Editing a minibinder against bacterial lipid A biosynthesis acyltransferase

The target is bacterial lipid A biosynthesis acyltransferase: MRDTLKKYKRMLRAYLIKGLVSLMTRLEVHAVPKLKRLLLKVFPIIFAREIQRARELLPTEFAEQSDRIIAGMAENQVMTLLEVFFYEKLLTADPDFVKIEGRENIDEALQRNRGLIILSGHFGNWEIMCYTLTKMGLPMHVLARAQAVDQMTEFMNSFREKRGAKVIMENTIPEALKLLAQNKTVGLLSDLNARERGYQVKFFGRAASFYSAPVLMAMRSKAPMIPAFAERQKNGRLLLRFEKPVEFKRGDSMCNNIQRYVDRYEAAYRRRPDLWCWFHERYEFASLGRTG

The starting minibinder is: MSKKVQKKFEKVLDAAEAVLDVKGDKSDKSDKAKAQLRKKMNDLEKSPEGRKIAMLLALFFLFFKGPPDEKEAEKMMKMMKKAFDDDDDDD

A model of the two together, with the target as the first chain:
């Protein structure tokens, strides 16, 4: 009885997502402002708990800005969703919709002929990278966990693939190393809680668990790892910023090397705290993370 | 989507926003906003394309109303499956 109800709820959610996709892909871009206003009015109703969690997780250095940051977070989530559905139409309406900064860091990294690792997070419009990198001649292979993939994640991966990315679900690290040896581009998002599988480092002054995989991939492949963030601008455009490579030290501890890439997340998120999803369970279980 | 159907859909969006703007209001404003939403939904349903969109919107609103029981969920699933199977369903 309850297992049957859970099955129906899962299937209904899948059909509602499919219906949403079908509807959004049929709409013209001039519907976006109305959809934005409606979704922003619905957001605090649906995500009231997430908003409260974000207030609790927001670093104290942002306390006086918390209302602005939470409002910006909601706007970014809504606009990122809309931009996934409308990206090609938005580009047609505004060819400058996405601007690139730091292109020289990519160009310099490519001279190594060791592949390219793009390190990003759930910040700004991280989905834009698949299309933008494909247009640059660097179609991205996105690492995704096979476990706990829900229906929304499946639709997001389908959009990534329509835009030139390849999603890797199994044997992710060995496959990524193979692709990097073939001078391909691999992308990953490593800013979520690694729980007991990660290492304990500092994030905004608090203990947090982060994955070792970015360090291991970079060291084994010798591919440059470029932090990249697609930042939402006041004019509604996106700025894709490519940073200088993360430098790891072979003689250092895993925690120290993880801290080096985590510092890049912290710097970007301190610059634009309104663009990160603060409701993620970032600090819970940090004590379970490995040390050393 | 035809331009006519898209304009009707956008009017449904406007009416839905008006309902949200008066949510929790115990006056006639809430009843009037809901009546206008129903009217705009009815206008959308006048064409076959608009009826499919209106069905999806109705199911979306029912889902927001609260989690369905097993009988409601089964009925909604049959409606959604038919809507997405379109013209390929041979029965």
């Amino acid at each position: 009885m309850r297992d049957t109800l859970k099955k129906y709820k899962r299937m209904l959610r899948a059909y509602l997502i499919k219906g949403l996709v079908s509807l959004m892909t049929r709409l013209e871009v001039h519907a976006v402002p109305k959809l934005k206003r409606l979704l922003l009015k619905v957001f605090p109703i649906i995500f009231a708990r997430e908003i409260q969690r974000a207030r609790e997780l927001l670093p104290t250095e942002f306390a006086e800005q918390s209302d602005r940051i939470i409002a910006g977070m909601a706007e970014n989530q809504v606009m990122t969703l809309l931009e996934v559905f409308f990206y090609e139409k938005l580009l047609t309406a505004d060819p400058d919709f996405v601007k690139i900064e730091g292109r020289e860091n990519i160009d310099e990294a490519l001279q190594r002929n060791r592949g390219l690792i793009i390190l990003s997070g759930h910040f700004g419009n991280w989905e834009i990278m698949c299309y933008t990198l494909t247009k640059m001649g660097l179609p991205m292979h996105v690492l995704a966990r096979a476990q706990a993939v829900d229906q929304m994640t499946e639709f997001m991966n389908s959009f990534r693939e329509k835009r030139g990315a390849k999603v890797i679900m199994e044997n992710t690290i060995p496959e990524a190393l193979k692709l990097l040896a073939q001078n391909k581009t691999v992308g990953l998002l490593s800013d979520l809680n690694a729980r007991e599988r990660g290492y304990q480092v500092k994030f905004f002054g608090r203990a947090a668990s982060f994955y070792s995989a970015p360090v291991l991939m970079a060291m084994r492949s010798k591919a440059p790892m470029i932090p990249a963030f697609a930042e939402r601008q006041k004019n509604g455009r996106l700025l894709l910023r490519f940073e200088k490579p993360v430098e790891f030290k072979r003689g250092d501890s895993m925690c120290n090397n993880i801290q080096r890439y985590v510092d890049r997340y912290e710097a970007a998120y301190r610059r634009r705290p309104d663009l990160w999803c603060w409701f993620h369970e970032r600090y819970e279980f940090a004590s379970l993370g490995r040390t050393g | 989507m035809s331009k006519k159907v898209q304009k009707k859909f956008e009017k449904v969006l406007d009416a839905a926003e008006a309902v949200l703007d008066v949510k929790g209001d115990k006056s006639d404003k809430s009843d009037k906003a809901k009546a206008q939403l129903r009217k705009k939904m009815n206008d959308l349903e006048k064409s076959p394309e608009g009826r499919k969109i209106a069905m999806l919107l109705a199911l979306f609103f029912l889902f927001f109303k609260g989690p369905p029981d097993e009988k409601e969920a089964e009925k909604m699933m049959k409606m959604m499956k038919k809507a997405f199977d379109d013209d390929d369903d041979d029965d």

Every structure and binding outcome here comes from prediction rather than measurement.

In trial 1, introducing E17V and K23R into the starting design improves predicted binding. Binder E17, in helix 1, forms salt bridges with target R37 and K41. Valine gives these up and packs against target R37, L38 and K41, plausibly suiting the leucine and the nonpolar stems of the basic residues. Binder loop position 23 touches target I45 either way. Neither edit is tested alone, and both enter the running best.

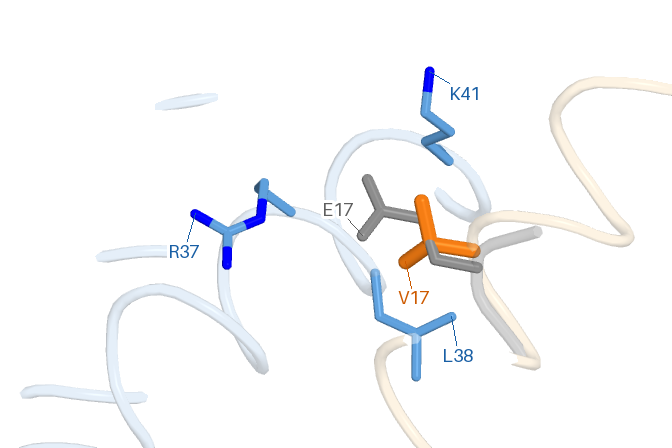
E17V beside target R37, L38 and K41, with the old side chain gray, the new one orange and target residues blue. Throughout, dashed lines are the polar contacts of just the one model drawn; the text counts only contacts that most of the models share.

For trial 2, the calculations indicate that F9M, E70H and F84I strongly disfavor complex formation. Beforehand, binder F9 lies against target L23 and L27, E70 against target M1 and T4, and F84 against target Y15, K18 and G19. The variant cannot be placed reliably, so its contacts are unknown. Losing broad aromatic surfaces may be part of the cost.

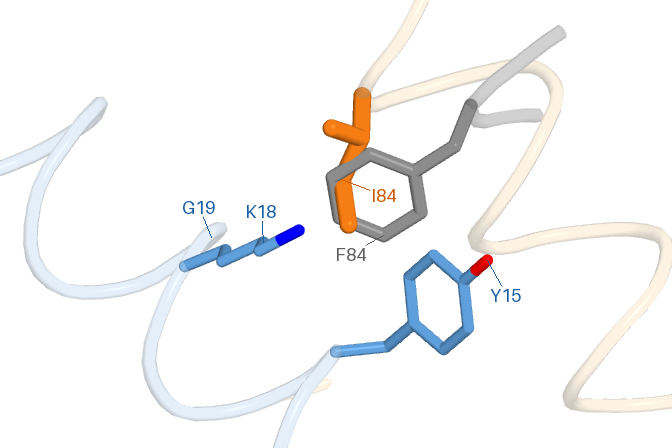
F84I with target Y15, K18 and G19.

The M1Q and E70K variant of trial 3 is predicted to bind far less avidly than the running best. The binder's own M1 normally rests on target R26 and L27, and no dependable complex emerges after the edits. Reversing the charge at binder position 70, near the target's basic N-terminal stretch, could be unfavorable, but so could losing the methionine packing.

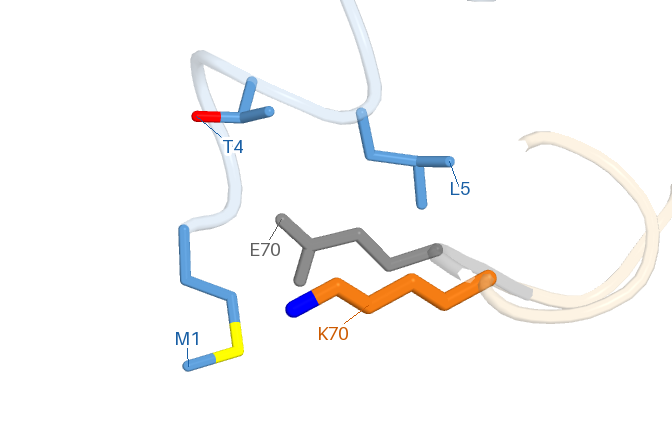
E70K laid onto the earlier design's pose, with target M1, T4 and L5.

With L13E and P68Y in trial 4, the binder is expected to hold the target much less firmly. Binder L13 packs against target K34 and L35, while binder P68 only grazes target L5 and K9. The new arrangement is uncertain. Burying a carboxylate in place of leucine is a plausible penalty, though the tyrosine may contribute.

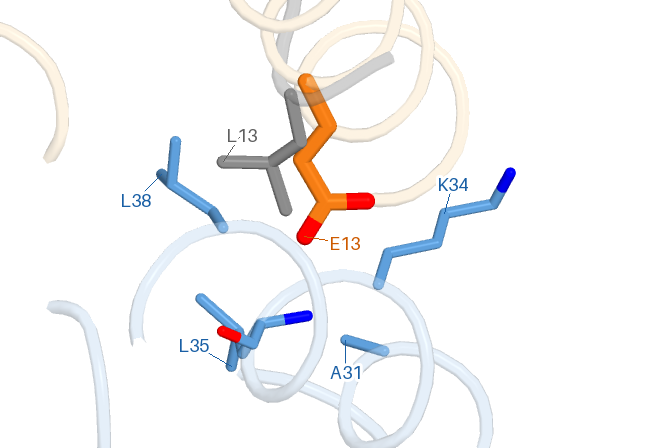
L13E laid onto the earlier design's pose, with target A31, K34, L35 and L38.

Next to the running best, trial 5's F9M, A16F and A73L variant is predicted to bind far worse. Binder A16 just reaches target L38, and A73 sits against target Y8. Without a trustworthy pose, there is no telling how the larger replacements fit. F9M is shared with trial 2, which casts suspicion on it without isolating it.

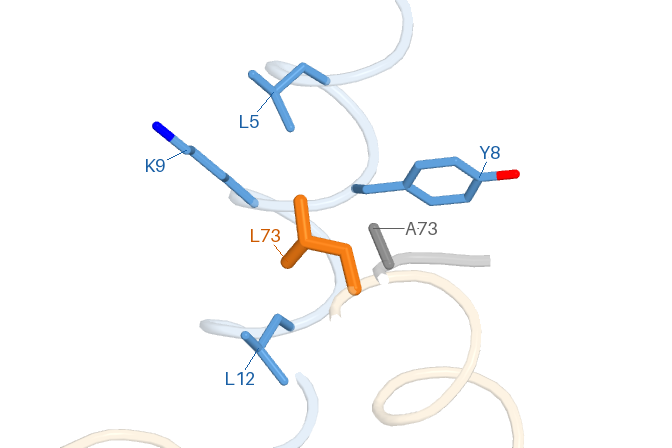
A73L with target L5, Y8, K9 and L12.

In trial 6, E74K and D88E seem to do nothing to predicted binding. Both lie in binder helix 4. Position 74 leans on target Y8 as either glutamate or lysine, perhaps because both offer the ring a methylene stem, and position 88 makes no lasting contact in either form. Neither edit is kept.

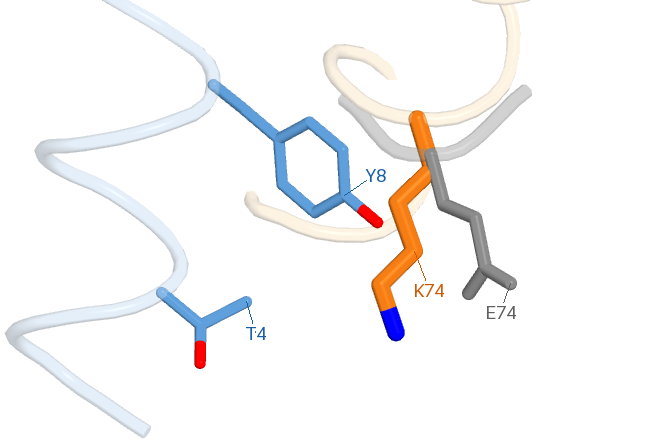
E74K with target T4 and Y8.

When trial 7 introduces D14S and L56H, predicted binding is greatly weakened. Serine cannot keep binder D14's salt bridge to target K34. Binder L56, in helix 3, covers target G19, where a polar histidine may suit the greasy surroundings poorly. Both explanations are inferences, since the variant has no reliable placement.

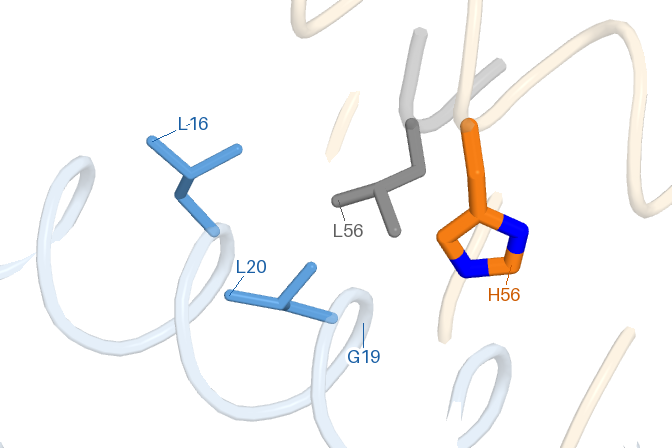
L56H with target L16, G19 and L20.

For trial 8, the calculations indicate that E10W, R23V and M77V strongly disfavor the complex. Binder E10 hydrogen-bonds to target H30, R23 touches target I45, and M77 nestles among target Y8, M11, L12 and Y15. The valines may fall short of their partners, and tryptophan may disrupt the hydrogen bond, but there is no convincing structure to check.

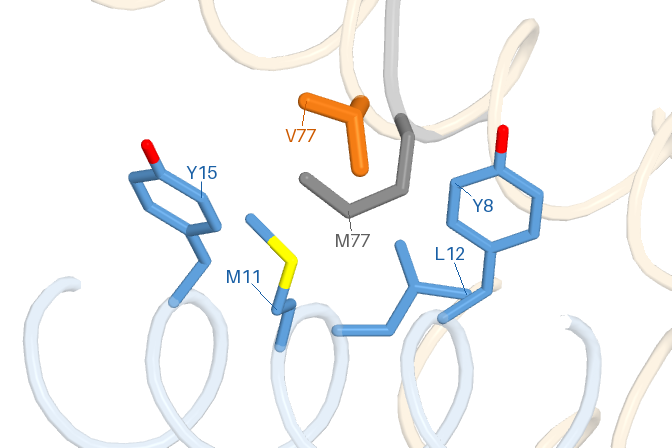
M77V laid onto the earlier design's pose, with target Y8, M11, L12 and Y15.

The Q6K and E10Y variant of trial 9 is expected to bind less avidly than the running best. Binder Q6 packs along target L27, E28 and H30 and hydrogen-bonds to the E28 backbone, whereas lysine offers only a salt bridge to E28. Binder Y10 touches target H30, A31 and K34 but loses the hydrogen bond to H30, and binder D14 stops packing against K34. The new contacts apparently do not repay the lost ones.

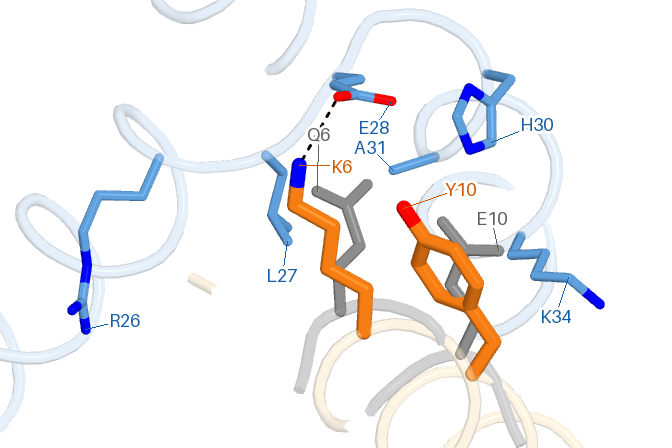
E10Y and Q6K with target R26, L27, E28, H30, A31 and K34.

With E10K and L56I in trial 10, the binder is predicted to hold the target far less firmly. The complex is too uncertain to read. Isoleucine keeps the binder hydrophobic opposite target G19, while lysine replaces the acidic partner of target H30 and puts positive charge near target K34. Chemically, E10K is the likelier cause.

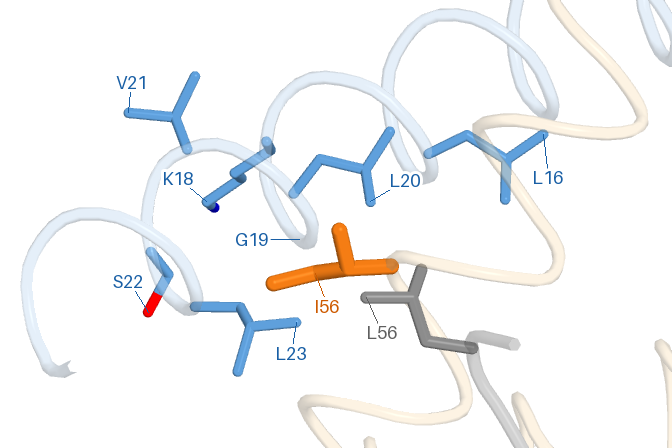
L56I laid onto the earlier design's pose, with target L16, K18, G19, L20, V21, S22 and L23.

Next to the running best, trial 11's A73M and M80L variant is computed to bind about equally well. Binder position 73 extends its reach from target Y8 to K9 and L12, and position 80 from target Y15 to L12 and L16. Meanwhile binder M77 loses touch with target Y8, possibly offsetting the added packing. The running best stays unchanged.

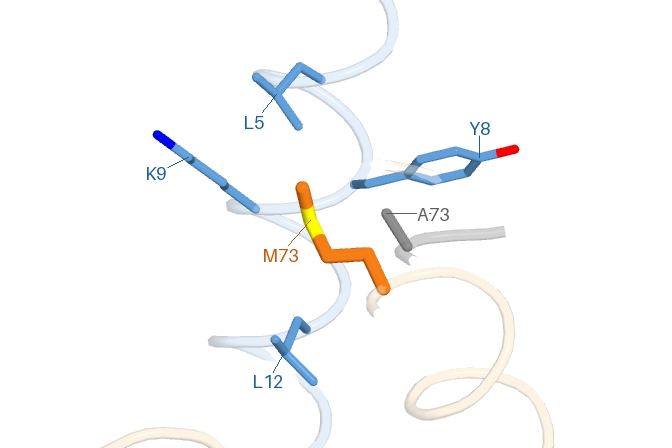
A73M with target L5, Y8, K9 and L12.

In trial 12, L56I and M77L seem to help predicted binding greatly. Binder I56 touches target L20 as well as G19, while L77 keeps methionine's partners, target Y8, M11, L12 and Y15. The unedited binder L59 now meets target L12, Y15 and L16, suggesting that helix 3 seats more snugly. Both edits are carried forward and share the credit. L56I is evidently tolerated here, which points further toward E10K in trial 10.

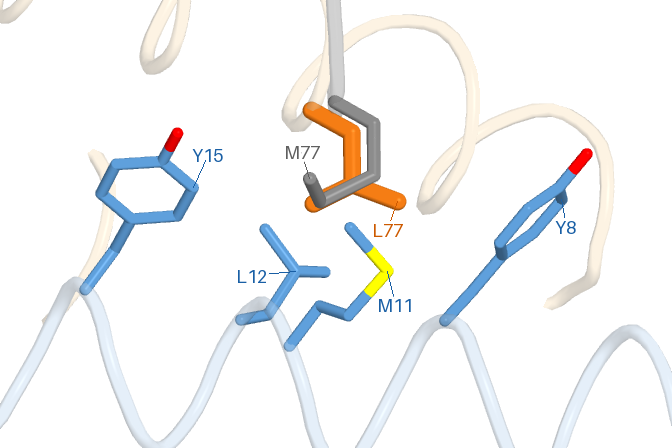
M77L with target Y8, M11, L12 and Y15.

When trial 13 introduces E70R and A73R, predicted binding is sharply weakened. Binder E70 packs against target T4 and Y8 in the running best, but arginine there finds no steady partner. Binder R73 still touches target Y8. Binder L59 loses its contacts, although F60 and M80 gain some. Added positive charge near the target's basic N-terminal helix may shift the fit, consistent with trial 3.

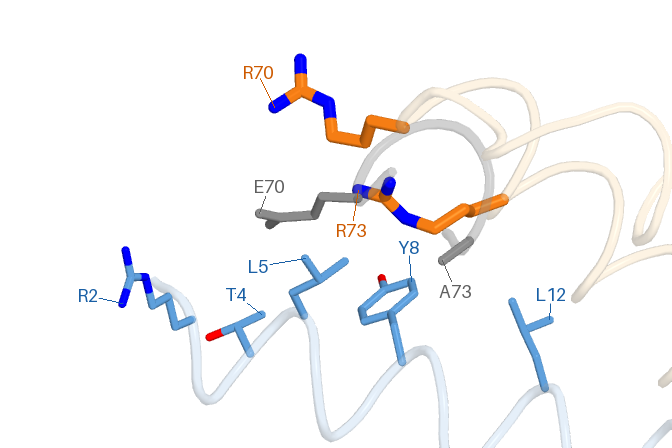
A73R and E70R with target R2, T4, L5, Y8 and L12.

For trial 14, the calculations indicate that A16M and E74K favor complex formation. Binder M16 packs against target L38, which alanine hardly reaches, while position 74 stays on target Y8. Since E74K is part of the neutral pair in trial 6, the flexible, nonpolar methionine is the likelier contributor, though the background differs. Both edits join the running best.

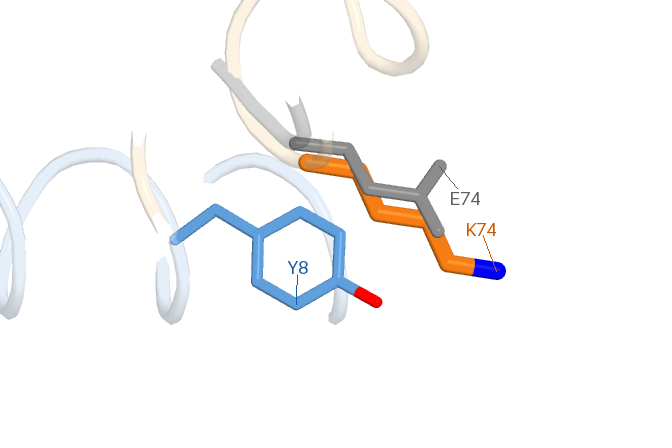
E74K with target Y8.

The F64V, K65T and P68L variant of trial 15 is predicted to bind more avidly than the running best. Binder V64 keeps target V42 and I45 but gives up I46, and position 65 has no steady contact before or after. Binder L68 packs against target K9, which proline only brushes, while binder L59 loses target Y15. These mixed changes do not clearly explain the gain. All three edits are kept.

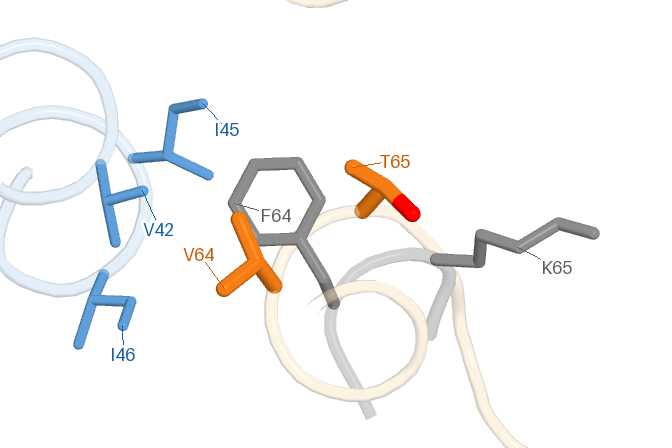
F64V and K65T with target V42, I45 and I46.

The overall best design carries A16M, E17V, K23R, L56I, F64V, K65T, P68L, E74K and M77L. Its interface is confidently modelled, and it is predicted to bind far better than the start. Its sequence is: MSKKVQKKFEKVLDAMVAVLDVRGDKSDKSDKAKAQLRKKMNDLEKSPEGRKIAMILALFFLFVTGPLDEKEAKKMLKMMKKAFDDDDDDD

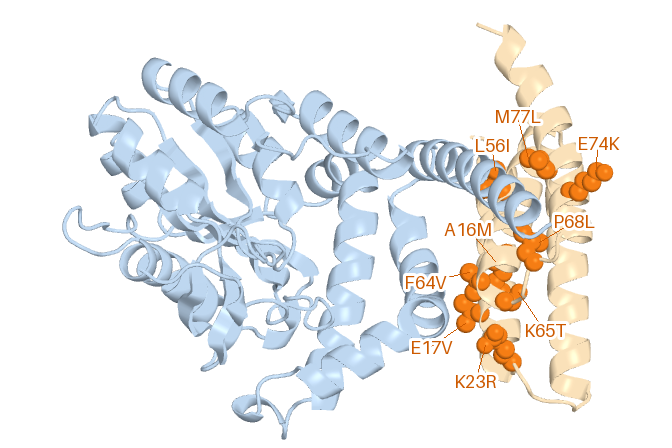
The whole final complex, with the target pale blue, the binder pale orange and side chains that differ from the start as orange spheres.

The predictions favor a broad hydrophobic face with specific polar contacts alongside. On binder helix 1, that means nonpolar F9, L13, M16 and V17 against target L23, L27, L35 and L38. Beside them, binder Q6 and E10 hydrogen-bond to the target's E28 backbone and H30, while acidic D14 and D21 pair with target K34, R37 and K41.

On binder helices 3 and 4, the predictions favor aliphatic I56 over target G19 and L20, nonpolar L59 and F63 against target L12 and L16, and L77 among target Y8, M11, L12 and Y15. Binder F60 and V64 cover the patch at target V42, and M80 and F84 rest on target Y15. Fit appears to matter more than bulk, and binder position 74 accepts either charge.

The predictions argue against positive charge at binder positions 10, 70 and 73, polar replacements at 13 and 56, and giving up F9 or the polar contacts of Q6, E10 and D14. Each of these cautions is inferred from edits made in combination.